# An antibody Fv against a DUF7660 protein

## The starting complex

The starting design was an antibody Fv that sat across a largely helical face of a DUF7660 domain-containing protein from *Nonomuraea glycinis*, making most of its contacts through the heavy chain.

Target sequence: MDLVTDTERIVTREDLANFVAALAAAADSPEVDEWENNNLPRFLDGLSGWLYGMRGYFVNQGLNEPEQPSWKLVGEMLAAATLYE

Starting design: VH: EVKLVESGGGLGQPGGSLRLSCATSGFKFSTANMNWARQPPGKALEWLGFIFQYGNIKTTEYSASVKGRFTISRDNSQGILYLQMNTLRAEDSATYYCARKKERALLYWGQGTSVTVSS VL: DVLMTQTPLSLPVSLGDQASISCRFSQSGPETVLKRVLEWYLQKSGQSPKLLIYKASNRASGVPDRFSGSGSGTDFTLKISRVEAEDLGVYYCFQSLYDTATFGGGTKLEIK

Structure prediction before any mutation:
Amino acid sequence: MDLVTDTERIVTREDLANFVAALAAAADSPEVDEWENNNLPRFLDGLSGWLYGMRGYFVNQGLNEPEQPSWKLVGEMLAAATLYE
Amino acid sequence: EVKLVESGGGLGQPGGSLRLSCATSGFKFSTANMNWARQPPGKALEWLGFIFQYGNIKTTEYSASVKGRFTISRDNSQGILYLQMNTLRAEDSATYYCARKKERALLYWGQGTSVTVSS
Amino acid sequence: DVLMTQTPLSLPVSLGDQASISCRFSQSGPETVLKRVLEWYLQKSGQSPKLLIYKASNRASGVPDRFSGSGSGTDFTLKISRVEAEDLGVYYCFQSLYDTATFGGGTKLEIK
Repeated sequence: MDLVTDTERIVTREDLANFVAALAAAADSPEVDEWENNNLPRFLDGLSGWLYGMRGYFVNQGLNEPEQPSWKLVGEMLAAATLYE
Repeated sequence: EVKLVESGGGLGQPGGSLRLSCATSGFKFSTANMNWARQPPGKALEWLGFIFQYGNIKTTEYSASVKGRFTISRDNSQGILYLQMNTLRAEDSATYYCARKKERALLYWGQGTSVTVSS
Repeated sequence: DVLMTQTPLSLPVSLGDQASISCRFSQSGPETVLKRVLEWYLQKSGQSPKLLIYKASNRASGVPDRFSGSGSGTDFTLKISRVEAEDLGVYYCFQSLYDTATFGGGTKLEIK
């Protein structure tokens, strides 16, 4: 069963809001059972872990880590937080 | 039942290449955090790298000892993890393990495959 | 990279003894974060490593309660209250604080 996340379409604040609403709907459905981080403490811990390791995400793409997050990056870190360990 | 089975080990030449496979079953591979580690004979375990992928979000990283020479990849349709080992050195001789990270830890390990690099 | 200094390298014991193994992170960080990423593994002769402790103090499923983990600051300890023959092997601490992870150098628990 595949989780559906499409962070590539996030450009604006409204796009991020729509994406987060989709995550909230997934959390309120049987899909949440596929998340490694399926409760608030685990989700926040996964988000923290992603942020500690985020530099590797950019370096592996040949990019510099941005000084400020884009709306897309915020969506990406929230999506990763559902599974990142 | 989670299973991890490494294969592709054997004899390599210095400066040569070898590709290891880790066949998986019993879990959703496509979003799993998969790792490689090795152990030279009589020596300590050494973590080599990991790969995590979730849609377009792909995170990989490598230990300094193999970065630039080894590449971790995955075939999500077949459930196979790979380790491409280039520019082999004698110090790469070891038993190689794949491992799945689950609940914050390397909970599942394969049995290992042996690599010997000789001059 | 964050390194793990593990001591001792060899720990000779008699069966029934208490054993204590130490690991130290090479750099500081919030204690709650260091605990999150600290694990202990046992590798018995001829076998793959097996998880014993995760998040510094949580026993993995099936691990007897004679194993306990603790720590403060950058210093962490695995204790075995009464060593049994099945506990012999090499113990490793492990950290994954950032993207790169490291094992400690290992501690061989062996009979005197």

Heavy-chain residues are prefixed H:, light-chain residues L:, and target residues have no prefix. Numbering runs sequentially along each chain rather than following an antibody scheme. All structures and all changes in binding described here were computed, not measured.

CDR-H2 covered a mostly hydrophobic surface that included Trp50, Tyr57, Ala80, Leu83 and Tyr84. CDR-H3 reached the acidic Glu36, Asp45 and C-terminal Glu85, while the light chain met Asp45 and Tyr52. Each variant was built on the running best, initially this design.

## CDR-H1 and CDR-H2 along the helices

The first replacement, H:Thr31Met, lengthened a CDR-H1 side chain that rested against Leu83. It appeared inconsequential for predicted binding and was not kept. Methionine touched the same leucine and found no further partner.

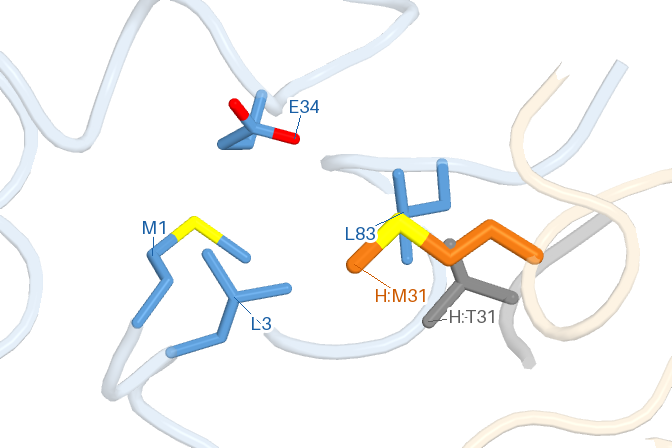
H:Thr31Met near Glu34 and Leu83, with the old side chain in gray, the new one in orange and target residues in blue. In every panel, a dashed line is a polar contact in that particular model; only those that persist from model to model count as bonds in the text.

H:Lys58Pro replaced a CDR-H2 lysine that only grazed Tyr57. Compared with the running best, this variant showed a predicted gain in affinity, and it was carried forward. Proline lay against Asn60 and hydrogen-bonded to it through the backbone. Nearby, H:Phe52 gained contact with Trp50 and H:Ile57 with Gln61, although some other loop contacts lapsed. Proline restricts backbone rotation, so it may have held the loop in a shape suited to this surface.

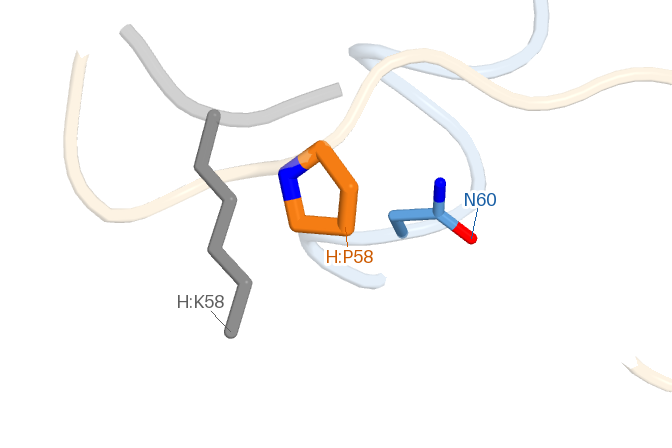
H:Lys58Pro beside Asn60.

H:Thr31Phe put an aromatic ring in place of the threonine touching Leu83. The result was probably a worse binder, according to the prediction. Phenylalanine still reached only Leu83, and H:Tyr54 lost contact with Ala80. A rigid ring may have been harder to accommodate than flexible methionine.

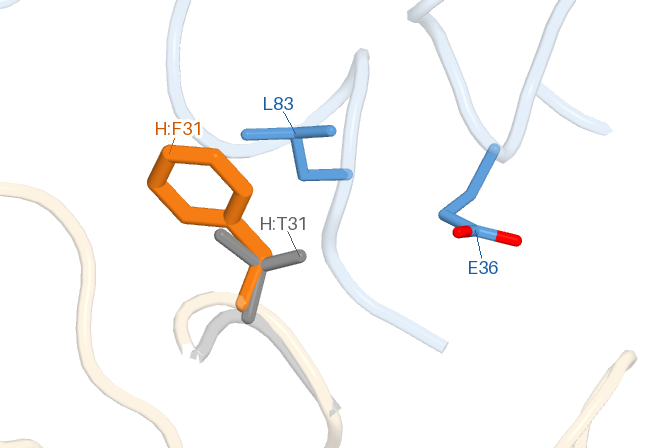
H:Thr31Phe near Glu36 and Leu83.

H:Thr59Tyr enlarged a residue that hydrogen-bonded to Trp50 and leaned on Tyr57. It appeared detrimental to predicted binding. Tyrosine touched Trp50, Gly56 and Tyr57 and bonded to the Gly53 backbone, but the hydrogen bonds from position 59 to Trp50 and from H:Pro58 to Asn60 disappeared. Its bulk may have displaced the loop, costing more than the added contacts returned.

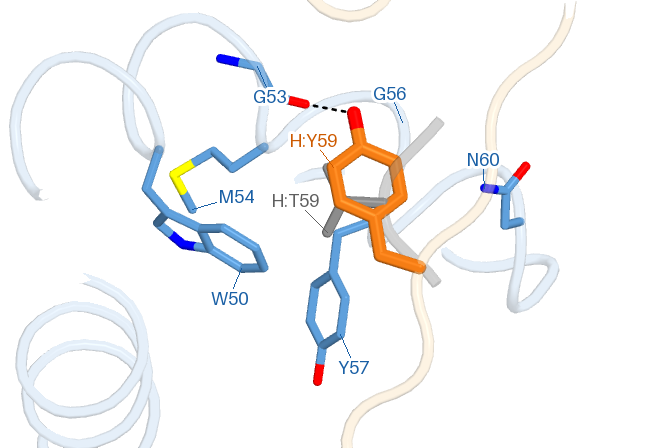
H:Thr59Tyr among Trp50, Gly53, Gly56 and Tyr57.

## CDR-H3 and the hydrophobic patch

H:Glu103Gln neutralized a CDR-H3 residue that lay against Arg42 and hydrogen-bonded to Glu85 through its backbone. Modelled affinity was essentially unchanged, and the running best stood. Glutamine preserved both contacts, suggesting that the negative charge contributed little.

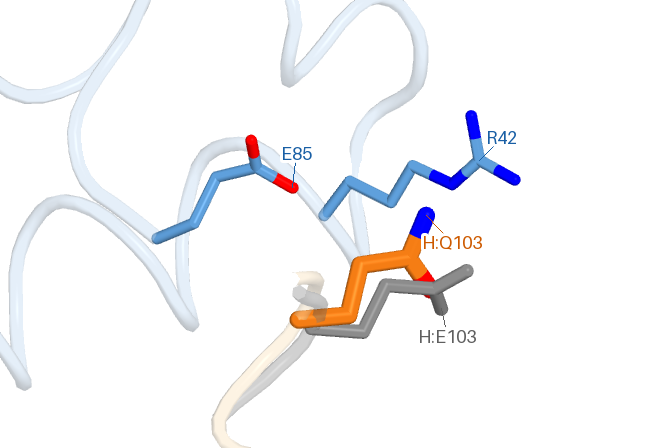
H:Glu103Gln with Arg42 and Glu85.

H:Phe52Leu removed the ring that contacted Trp50, Leu83 and Tyr84. The prediction pointed to a worse binder. Leucine found no lasting partner, and the Fv settled into a different position, with H:Tyr54 leaving Leu3 and Val4 and H:Ile57 leaving Tyr57. The ring apparently helped to set how the antibody sat.

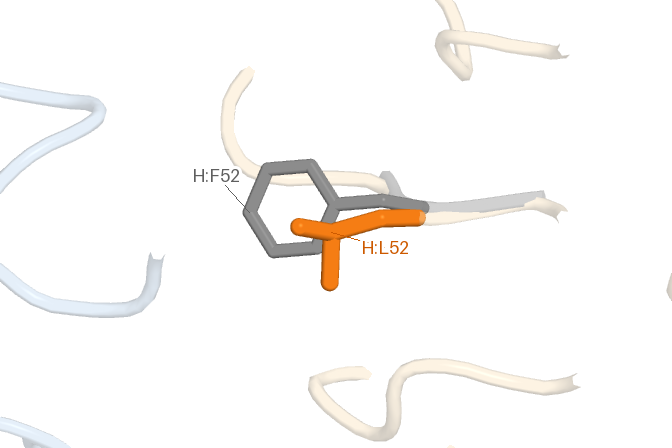
H:Phe52Leu, with the earlier binder superimposed on the variant's pose and no target residue near enough to draw.

H:Tyr54Ile/L:Arg36Ser changed both a tyrosine spanning Leu3, Val4, Ala79 and Ala80 and an arginine salt-bridged to Asp45. The pair appeared detrimental to predicted binding. Isoleucine contacted Val4, Ala79 and Leu83, while serine scarcely reached Asp45, which paired with H:Arg104 instead. Either the smaller hydrophobic side chain or the missing light-chain charge could have been responsible.

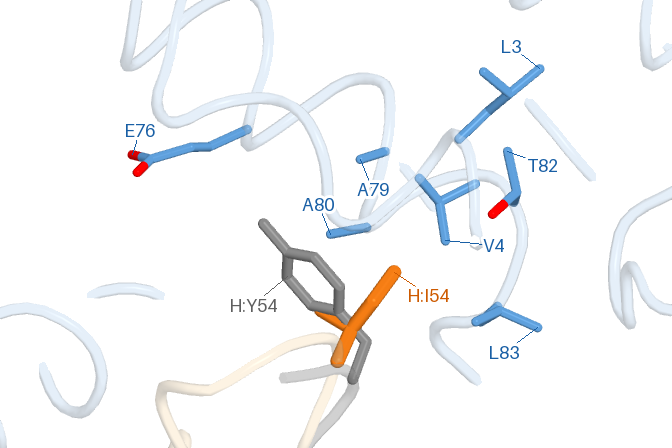
H:Tyr54Ile near Leu3, Val4, Ala79, Ala80 and Leu83.

H:Thr59Val/H:Lys102Asn removed the hydroxyl bonded to Trp50, together with a lysine that paired with Glu36 and Glu85 but lay near the like-charged Arg42. Against the running best, the variant showed no real change in predicted affinity and was set aside. Valine, similar in shape to threonine, fitted against Trp50, Gly56 and Tyr57, whereas asparagine made only marginal contact. Neither the hydrogen bond nor the salt bridges seemed indispensable, though added nonpolar contact and relief of repulsion may have offset their loss.

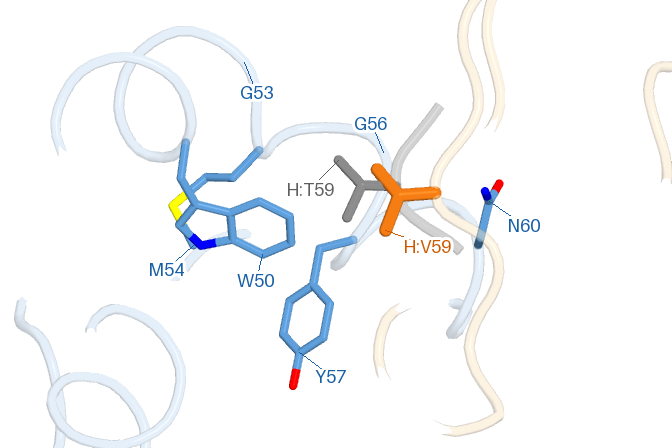
H:Thr59Val among Trp50, Gly56 and Tyr57.

H:Phe52Ala/H:Glu103Ile took away the ring on Trp50, Leu83 and Tyr84 and the glutamate beside Arg42 and Glu85. The modelling indicated a probably neutral change, and it was not adopted. Neither new side chain engaged the target appreciably. The Fv moved, and H:Tyr54 left Leu3, Val4 and Ala79 to take over the phenylalanine's former partners. This substitution of one ring for another may explain why the pair was tolerated when leucine at position 52 was not.

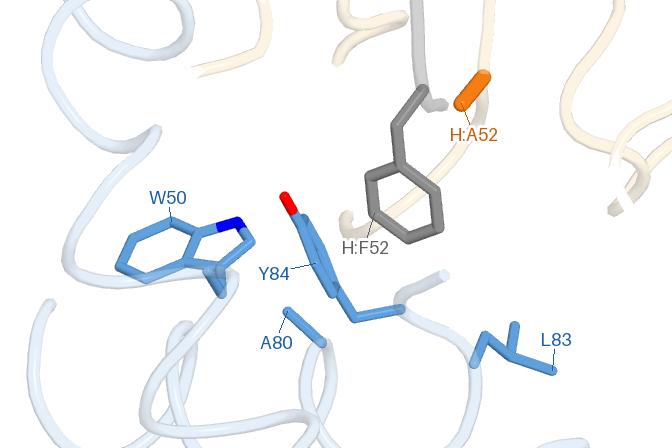
H:Phe52Ala facing Trp50, Ala80, Leu83 and Tyr84.

## The Tyr57 surface and the light chain

H:Ile57Val/L:Tyr98Phe trimmed an isoleucine touching Tyr57, Asn60 and Gln61 and removed the hydroxyl from a CDR-L3 tyrosine resting on Tyr52. The combination appeared detrimental to predicted binding. Valine kept Tyr57 and Gln61 but no longer reached Asn60, and phenylalanine stayed on Tyr52. Farther away, H:Arg100 lost a salt bridge to Glu85. This variant alone could not assign the loss to either replacement.

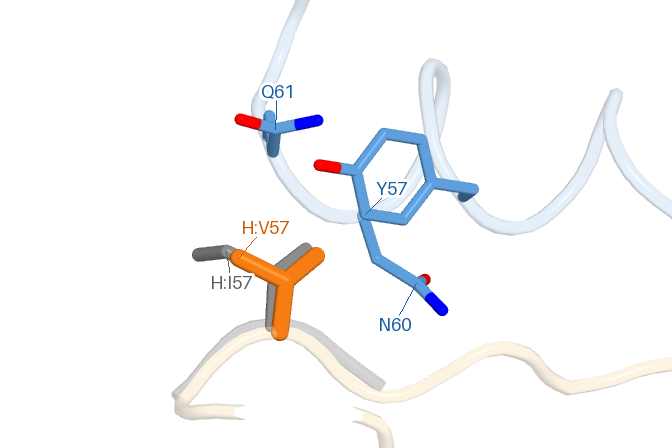
H:Ile57Val with Tyr57, Asn60 and Gln61.

L:Arg36Lys exchanged the CDR-L1 arginine paired with Asp45 for another basic residue. Relative to the running best, predicted affinity fell. Lysine kept the salt bridge, so the contacts did not readily explain the loss. Arginine's longer reach and broad guanidinium group may have suited the carboxylate better.

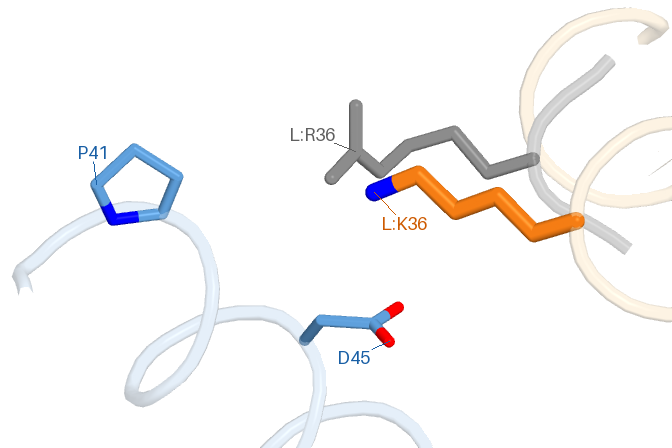
L:Arg36Lys near Pro41 and Asp45.

H:Ile57Ser placed a small polar residue where isoleucine met Tyr57, Asn60 and Gln61. The computed result was probably a worse binder. Serine made no persistent contact, and H:Phe52 lost touch with Trp50. Nonpolar bulk at position 57 evidently helped to seat the loop.

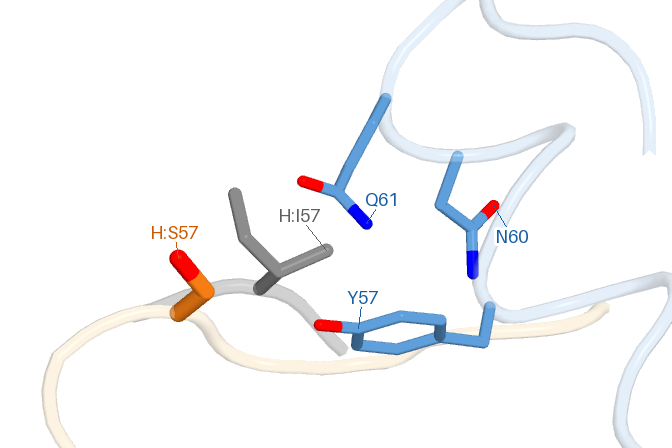
H:Ile57Ser opposite Tyr57, Asn60 and Gln61.

## Around the target's C terminus and the neighboring helices

H:Asn33Thr altered a CDR-H1 residue that only brushed Tyr84 and Glu85. It appeared beneficial to predicted binding and joined H:Pro58 in the running best. Threonine lay against Glu85 and hydrogen-bonded to its backbone. H:Thr31 also gained a bond to Glu36, although H:Arg100 lost its salt bridge to Glu85. The short, branched side chain probably positioned its hydroxyl well for holding the end of the target chain.

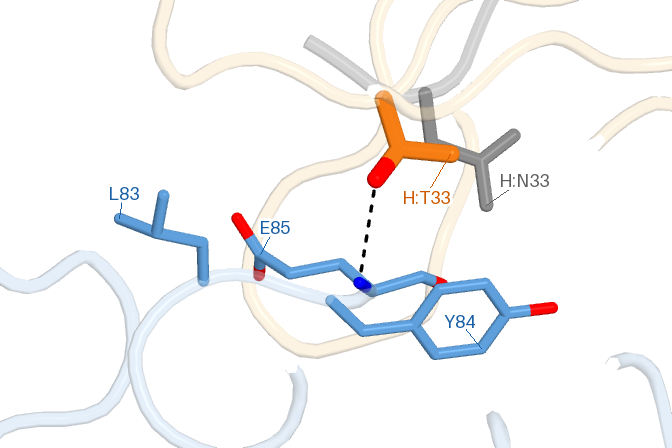
H:Asn33Thr beside Leu83, Tyr84 and Glu85.

H:Ile57Val was then made alone, where isoleucine now touched Tyr57 and Gln61. Compared with the new running best, it showed no appreciable change in predicted affinity, and isoleucine stayed. Valine preserved both contacts. This cast suspicion on L:Tyr98Phe in the earlier pair, though the background had changed in between.

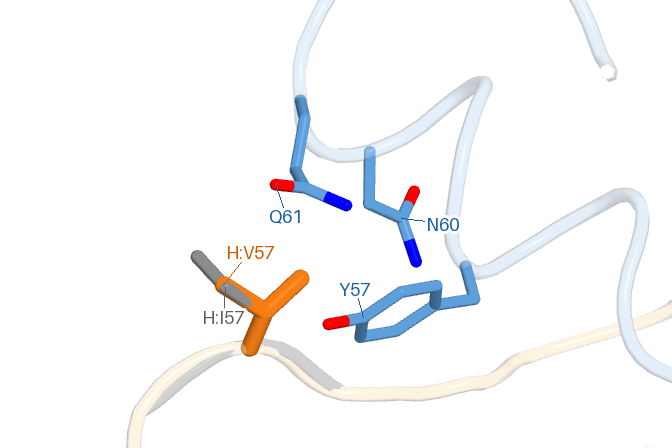
H:Ile57Val alongside Tyr57, Asn60 and Gln61.

H:Thr31Arg replaced a threonine that by now hydrogen-bonded to Glu36 as well as touching Leu83. The change was predicted to be probably neutral and was not retained. Arginine kept Leu83 and formed a salt bridge with Glu34, seemingly trading one polar interaction for another of similar worth.

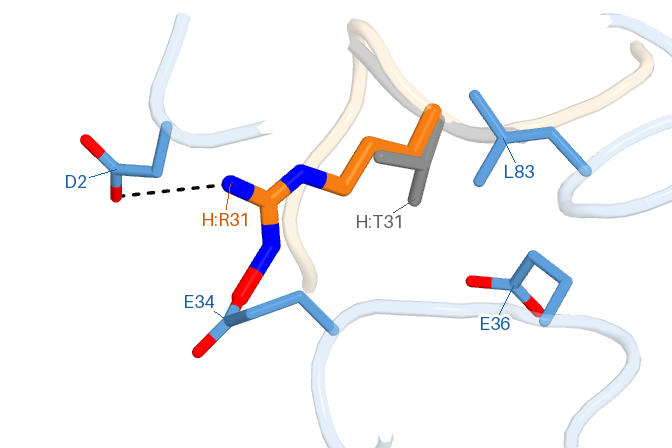
H:Thr31Arg near Glu34, Glu36 and Leu83.

H:Arg104Ala/L:Val33Pro removed an arginine that lay along Asp45 and bonded to its backbone, plus a valine in slight contact with Tyr52. The pair appeared beneficial to predicted binding and became the running best. The alanine backbone hydrogen-bonded to Glu85, while proline had no stable target contact. H:Lys102 no longer lay close to Arg42, and H:Thr31 let go of Glu36. Alanine may have let CDR-H3 settle around Glu85, or proline may have stiffened CDR-L1, but neither was tested alone.

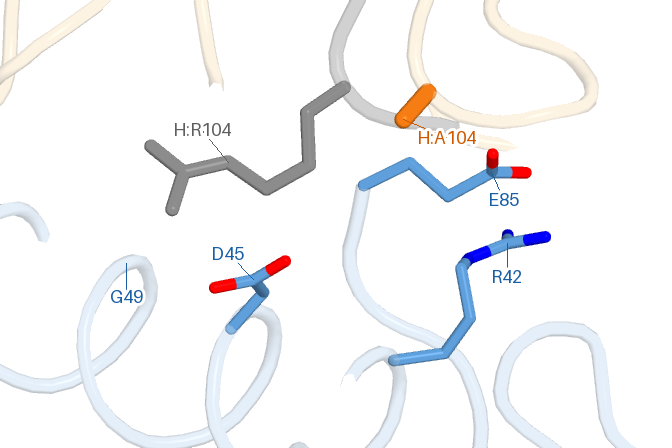
H:Arg104Ala with Arg42, Asp45 and Glu85.

H:Ile57Leu/L:Tyr98Asn changed the branching of the residue on Tyr57 and Gln61 and removed the ring resting on Tyr52. Against the running best, the variant showed a large predicted loss of affinity. Leucine retained only Gln61, and H:Thr59 lost its bond to Trp50. Asparagine still touched Tyr52 but offered no aromatic surface. Loosening two separate contacts with target tyrosines was a plausible cause, though their shares remained unknown.

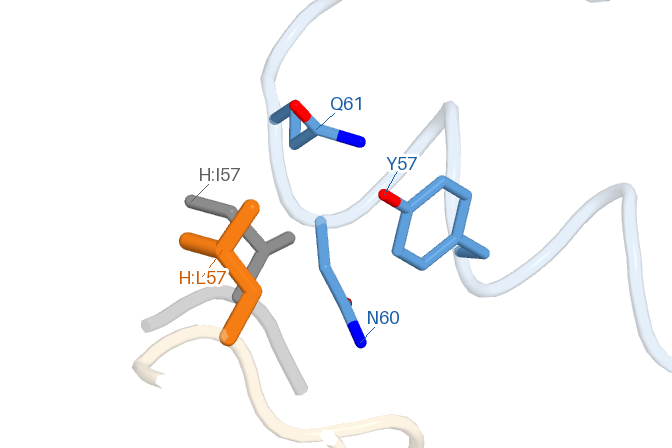
H:Ile57Leu near Tyr57, Asn60 and Gln61.

## What the target wants from a binder

The best design overall carried H:Asn33Thr/H:Lys58Pro/H:Arg104Ala/L:Val33Pro. It was predicted to bind far better than the starting design, with a confidently modelled interface.

Final design: VH: EVKLVESGGGLGQPGGSLRLSCATSGFKFSTATMNWARQPPGKALEWLGFIFQYGNIPTTEYSASVKGRFTISRDNSQGILYLQMNTLRAEDSATYYCARKKEAALLYWGQGTSVTVSS VL: DVLMTQTPLSLPVSLGDQASISCRFSQSGPETPLKRVLEWYLQKSGQSPKLLIYKASNRASGVPDRFSGSGSGTDFTLKISRVEAEDLGVYYCFQSLYDTATFGGGTKLEIK

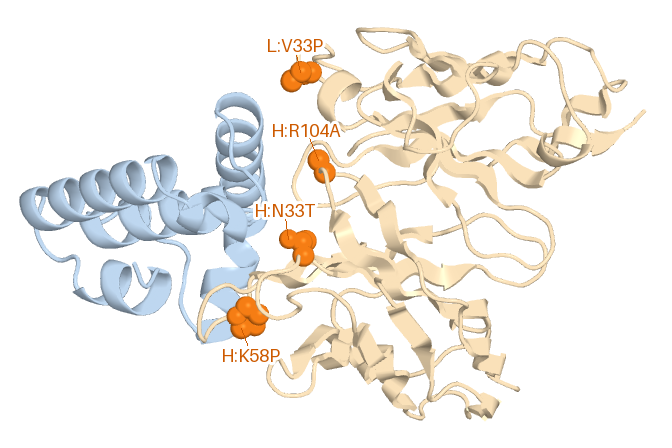
The whole final complex, with the target in pale blue, the binder in pale orange and side chains that differ from the start as orange spheres.

The predictions favored aromatic coverage of the hydrophobic patch, with H:Phe52 over Trp50, Ala80, Leu83 and Tyr84, and H:Tyr54 extending to Leu3, Val4 and Ala79. The rest of CDR-H2 did best with compact residues: isoleucine or valine at H:57 against Tyr57 and Gln61, proline at H:58 beside Asn60, and a threonine-sized side chain at H:59 against Trp50.

At Glu85, the favored arrangement was a set of hydrogen bonds involving backbone atoms, made by H:Thr33, H:Lys101, H:Glu103 and H:Ala104. Basic CDR-H3 residues faced Glu36. The light chain was best left with arginine at L:36 for Asp45 and, on evidence from paired replacements only, tyrosine at L:98 for Tyr52.

The predictions argued against the bulky rings tried at H:31 and H:59, leucine at H:52, serine at H:57 and lysine at L:36. Added contacts or a new salt bridge did not by themselves improve modelled binding, and the gains came from variants that introduced small or conformationally restricted residues.